Recognition of a DUF3859 domain by a helical minibinder

A binder for this site on a DUF3859 domain-containing protein from Hyphomicrobiales faced a mixed chemical problem. The target's strands displayed aromatic and aliphatic side chains, while acidic and basic groups lay around them. Covering such a surface means burying nonpolar atoms without leaving nearby charges stripped of water and unpaired.

Target sequence: MRVRRIARTGAALALITMAGPAVAGPRAEIVDFGVVAGRLVDSPPDAGQRALEPVRAMQKLRYIERSDRIEARLCRNFGITVKLLPTPPFRMPDRVEVRVLHPELTRPDGRQSAETRFPSYVIDGLSHIGFTFEHDWEMAPGAWTMIVSLRGDEIARKDFTVTLAPPGAPNSDCGVG

Starting binder, 64 residues: MDVEKLMKSKEEAEAMSIEELEEQLKLKIKAKKELRKAGEPTFRTNMQILMTAILTEKKKKAAQ

A model of the two together, with the target as the first chain:
Amino acid sequence: MRVRRIARTGAALALITMAGPAVAGPRAEIVDFGVVAGRLVDSPPDAGQRALEPVRAMQKLRYIERSDRIEARLCRNFGITVKLLPTPPFRMPDRVEVRVLHPELTRPDGRQSAETRFPSYVIDGLSHIGFTFEHDWEMAPGAWTMIVSLRGDEIARKDFTVTLAPPGAPNSDCGVG
Amino acid sequence: MDVEKLMKSKEEAEAMSIEELEEQLKLKIKAKKELRKAGEPTFRTNMQILMTAILTEKKKKAAQ
Repeated sequence: MRVRRIARTGAALALITMAGPAVAGPRAEIVDFGVVAGRLVDSPPDAGQRALEPVRAMQKLRYIERSDRIEARLCRNFGITVKLLPTPPFRMPDRVEVRVLHPELTRPDGRQSAETRFPSYVIDGLSHIGFTFEHDWEMAPGAWTMIVSLRGDEIARKDFTVTLAPPGAPNSDCGVG
Repeated sequence: MDVEKLMKSKEEAEAMSIEELEEQLKLKIKAKKELRKAGEPTFRTNMQILMTAILTEKKKKAAQ
């Protein structure tokens, strides 16, 4: 009897119609992305240049190249800055969850992962999600995706293409010094 | 590194004085350097350094 097959297919389609928008929650906008000045995170606040606004501390994450194509180099930082938009009655969160999807990385101890997870902090409605290439084994060419989530819901996503630097590119000490 | 001296949350950081936050920043940068030398991931420590730096500057502005 061919009729039973059609009825099961129709039930599956009805479930697909429930893929409508989630209940309203915090929204996020990507307000900047790309290559960031790499030493800013490693440096203590510059005592000789203090008296700057807290927004300047976030703006010390200077996007020197606004691109989704990233040439991997030691100590290069890349990522996104997201602005969380208030969605009453929900309060502004203190943190978001980050997943960075990348090609398989092999650590020196042999452990492998295609995913890096960490929290990022929300300060004045802004959150920076960044990855710094601090080891040779982190510089995998290919697709890198930064996914920002809140309470299990994806609120922002950015895709990058990472390439290797040309042979003979200068070394960097990653701010050790 | 004395892990017990490390501030671990934004709530803890918001309760600290500017001087305490500056000490936390120094401790976290030292911890990052040790992780990097050991070939260990630094991404969580990087986020804590960023948060600590931002909150320090925010408190300095509020004190002006």

The structures and binding outcomes described here all came from computational prediction, and none was measured. Each step mutated the binder and was compared with the best design up to that point, called the current lead.

Step 1. According to the prediction, M47Y made the binder far worse at holding the target. In helix 3, M47 had rested against the target's F118, S120 and Y121, whereas the tyrosine variant could not be placed reliably. A flexible thioether probably fitted this strand surface in a way that a rigid, hydroxyl-bearing ring could not. Methionine was kept.

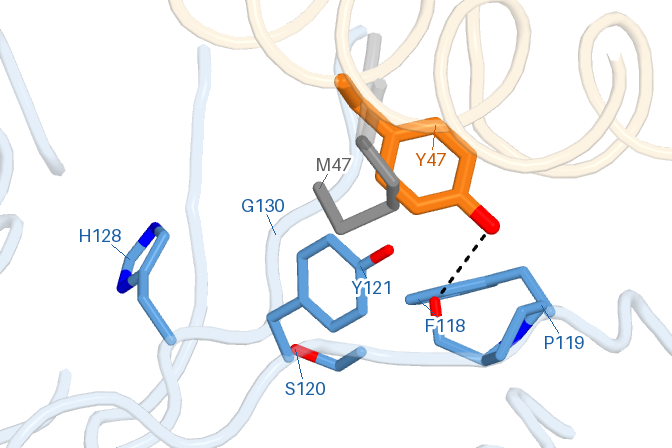
M47Y is shown near target F118, S120 and Y121, with the old side chain in gray, the new one in orange and target residues in blue. Here and below, any dashes link polar atoms that lie close in one sampled model; some don't hold up in repeat predictions, and the text doesn't count them.

Step 2. The complex with the binder bearing T42H was predicted to be far looser than with the current lead. T42, in the loop before helix 3, had lain against the target's E134 and hydrogen-bonded to it. With histidine no dependable binding mode emerged, perhaps because the ring could not reproduce that short-range geometry. The mutation was dropped.

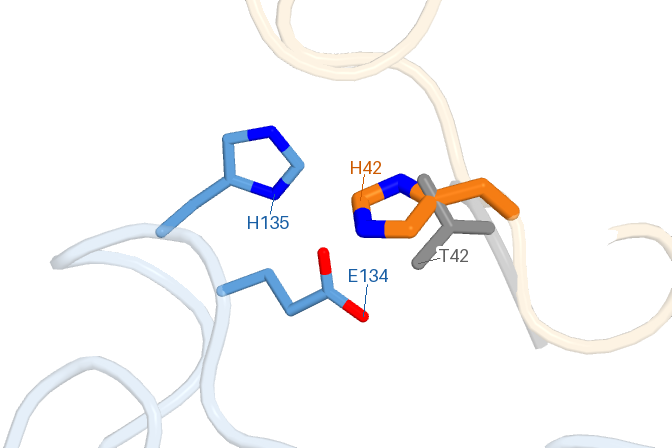
T42H is shown beside target E134 and H135.

Step 3. With T42K, the modelled binder gripped the target far more weakly. Lysine might in principle have replaced threonine's hydrogen bond to target E134 with a salt bridge, but the variant had no well-defined position and was discarded. Complementary charge apparently did not make up for a much longer side chain.

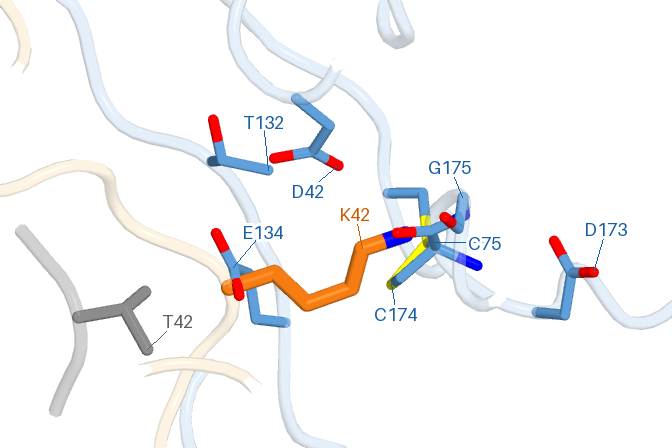
T42K is overlaid on the earlier pose, near target D42, T132, E134 and C174.

Step 4. The model's output for E40L was severely impaired binding. The binder's loop residue E40 had formed a salt bridge with target R107 and a backbone hydrogen bond to target H135. The variant's placement was uncertain. Since leucine retains the backbone groups, the lost carboxylate was the likelier cause, and E40 stayed.

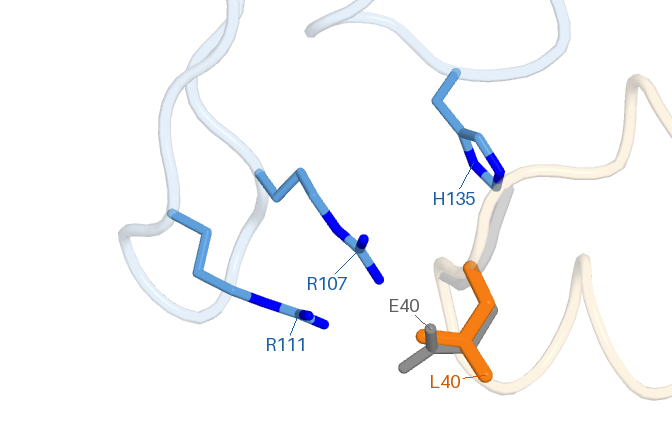
E40L is overlaid on the earlier pose, near target R107, R111 and H135.

Step 5. By prediction, R44E and A53D together left the binder far less able to hold the target. In helix 3, R44 had leaned on the target's P119, while A53 had no steady partner. The double mutant gave no trustworthy complex and was set aside. Added negative charge may have been costly at a site with several acidic groups, but neither mutation was tested alone.

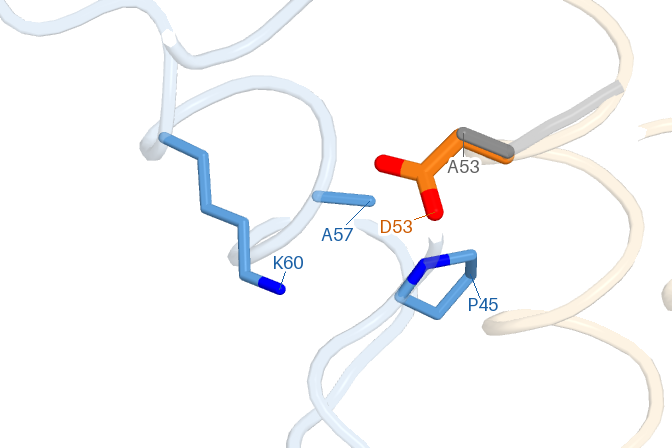
A53D is overlaid on the earlier pose, near target P45, A57 and K60.

Step 6. The complex bearing K8H was computed to be far tighter than that of the starting design. At this loop position, lysine and histidine alike only grazed the target's Y121. The binder shifted, however, so that its F43 gained contact with target F131 and its K32 lost a salt bridge to target D42. The local contacts did not explain so large a gain. This variant became the current lead.

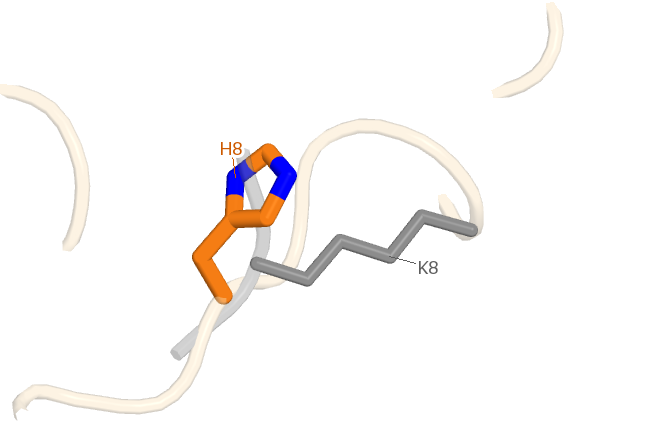
K8H is shown with no target residue near enough to draw.

Step 7. With L50W and M51I, the binder's predicted grip was far poorer. On helix 3, L50 had met the target's L61 and H128, and M51 its Y121 and I123. No reliable arrangement replaced these contacts. The indole may have been too large, or the branched isoleucine poorly shaped for the surface, and neither was carried forward.

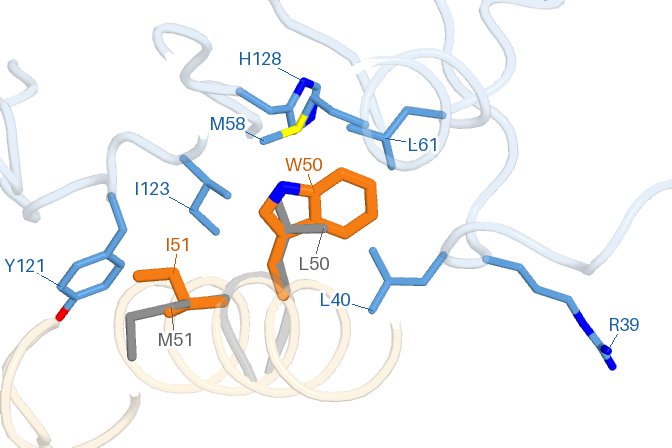
L50W and M51I are overlaid on the earlier pose, near target L61, Y121, I123 and H128.

Step 8. For G39D, the model returned greatly impaired binding. The binder's loop glycine had only brushed target P108, H135 and W137, and the aspartate variant found no settled position. Such light contacts explained little. The loop may have needed glycine's backbone freedom, or had no room for a charged side chain, and G39 was retained.

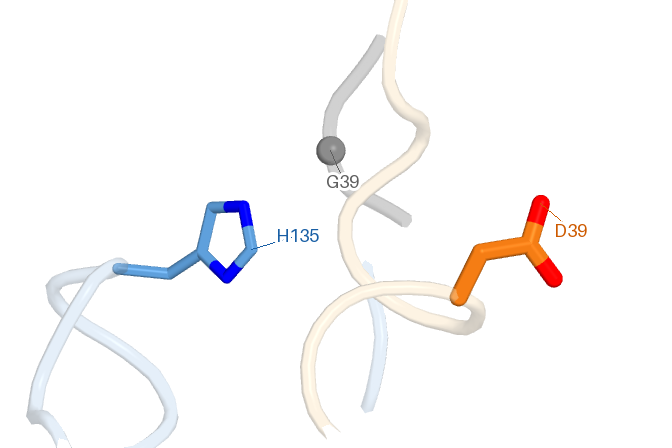
G39D is overlaid on the earlier pose, beside target H135.

Step 9. According to the prediction, R44S made the binder much worse at holding the target. In the current lead, R44 made only glancing contact with target F118 and P119, yet the serine variant could not be positioned with confidence. Serine's lower helix propensity may have mattered more than the lost contact. Arginine remained.

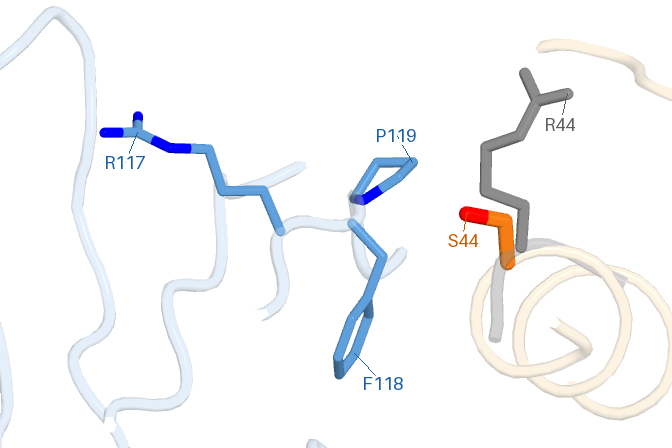
R44S is overlaid on the earlier pose, near target R117, F118 and P119.

Step 10. The complex formed with T42N was expected to be far looser than with the current lead. Asparagine can donate hydrogen bonds, but no credible interface took the place of the one in which T42 bonded to target E134. Taken with histidine and lysine, this suggested that threonine's compact shape and hydroxyl position counted for more than polarity alone. Threonine was again kept.

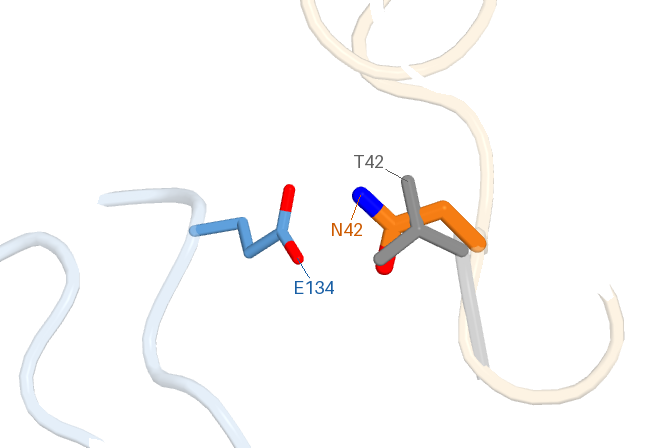
T42N is overlaid on the earlier pose, beside target E134.

Step 11. With R36S and Q48W, the modelled binder held on far less well. R36 in helix 2 had formed a salt bridge with target E134 and touched C174, while Q48 in helix 3 had lain against target Y121 and hydrogen-bonded to it. The variant's binding mode was unresolved, and it was dropped. Either lost polar interaction, or the bulk of tryptophan, could have been responsible.

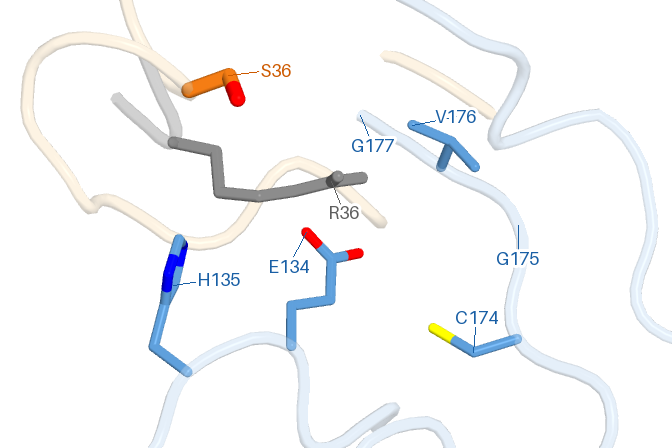
R36S is shown near target E134, H135, C174 and V176.

Step 12. The computed result for M51G was sharply impaired binding. Methionine had covered the target's Y121 and I123, and without it no convincing complex formed. Glycine both removes nonpolar surface and tends to destabilize helices, so either effect may have contributed. M51 stayed.

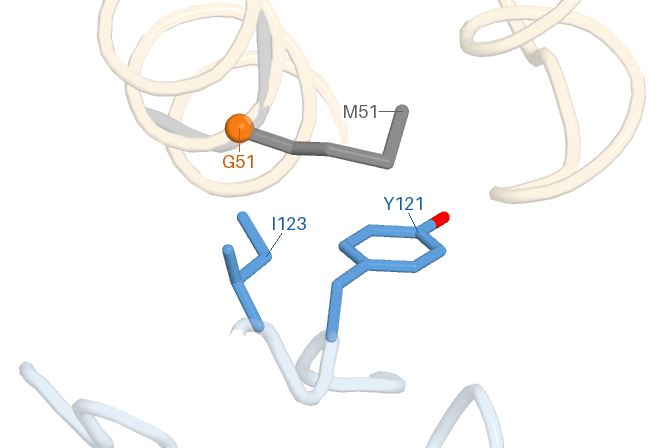
M51G is overlaid on the earlier pose, near target Y121 and I123.

Step 13. In the prediction, F43P and K61E made the binder better at holding the target. At the start of helix 3, proline kept phenylalanine's contacts with target T116 and F118 but not F131. Near the other end, K61 had sat close to the like-charged target K60, whereas E61 lightly touched target R56. The binder shifted, settling P41 against target W137 and R44 against target F118, while T42 no longer nestled against target E134. Proline may have suited the first helical turn, and glutamate may have eased repulsion, but this step did not separate them. Both entered the current lead.

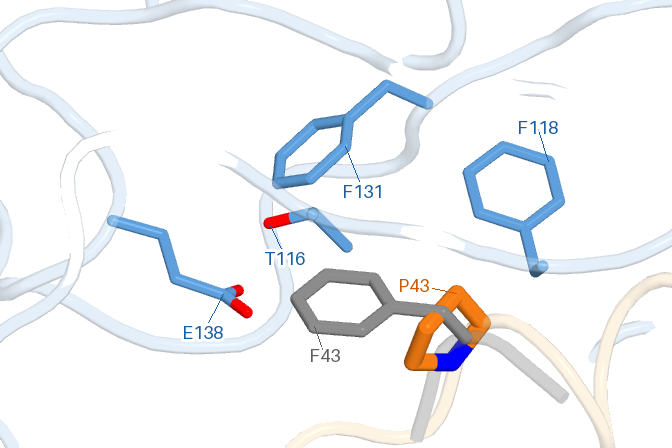
F43P is shown near target T116, F118, F131 and E138.

Step 14. The complex bearing K32N was predicted to be looser than that of the current lead. From helix 2, K32 had formed salt bridges with target D42 and E134, whereas asparagine scarcely reached E134. Among other changes, the binder's P41 lost target W137 and its P43 lost target T116, although T42 regained close contact with target E134. The acidic pair appeared to favor a long, cationic side chain, and lysine was kept.

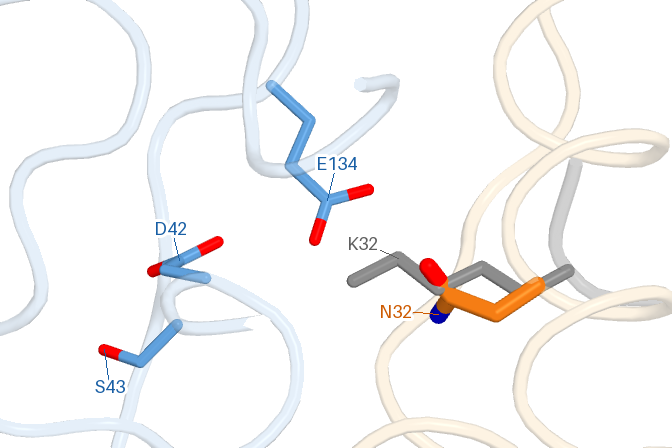
K32N is shown near target D42, S43 and E134.

Step 15. With P43N and E61K, the modelled binder gripped the target about as well as before. N43 retained target F118 but not T116, and K61 had no steady partner in place of target R56. The binder's T42 regained close contact with target E134, while P41 lost target W137. Because this variant differed from the step 6 design only at position 43, it suggested that replacing phenylalanine had mattered more than installing proline or E61. The current lead was unchanged.

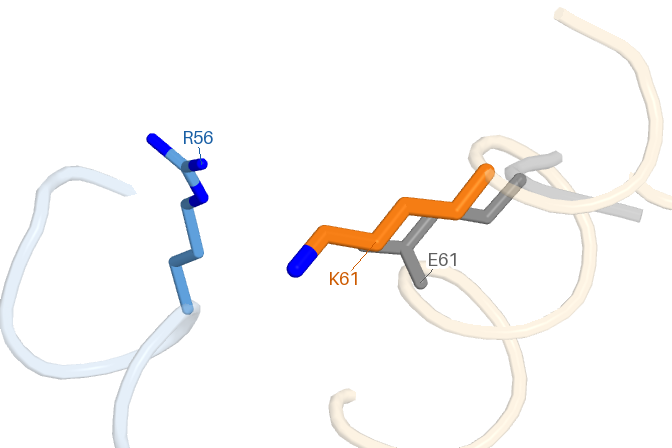
E61K is shown beside target R56.

The best design overall came from step 13. It carried K8H, F43P and K61E, had a confidently modelled interface, and was predicted to bind far better than the starting binder.

Final sequence: MDVEKLMHSKEEAEAMSIEELEEQLKLKIKAKKELRKAGEPTPRTNMQILMTAILTEKKKEAAQ

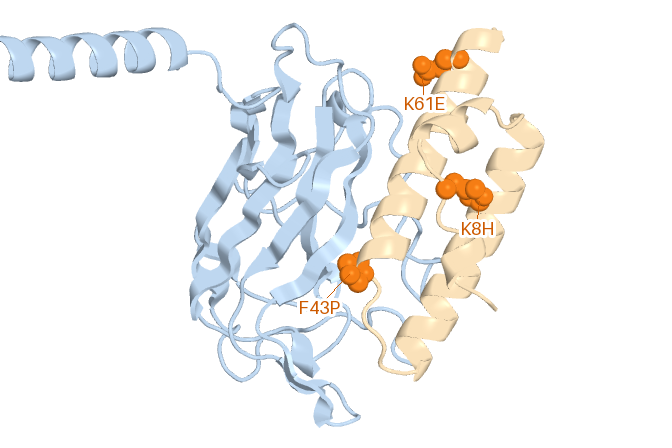
The final complex is shown with the target in pale blue, the binder in pale orange and the side chains that differ from the start as orange spheres.

For this target, the predictions favored a nonpolar face on helix 3, with M47, L50, M51, I54 and L55 covering the strands around target F118, Y121, I123 and H128. Methionine was preferred over the alternatives tried at 47 and 51. Around this core, they favored a long cation at 32 for target D42 and E134, and a carboxylate at 40 for target R107 and R111. The binder's K10, R36 and K58 added salt bridges to target D94, E134 and D124, respectively, while its N46 and Q48 supplied hydrogen bonds.

The predictions also favored histidine at 8, glycine at 39, threonine at 42 and arginine at 44, while position 43 accommodated proline or asparagine. They argued against enlarging or stripping the core side chains, lengthening residue 42, removing paired charges, and assuming that a lightly contacting residue was free to change.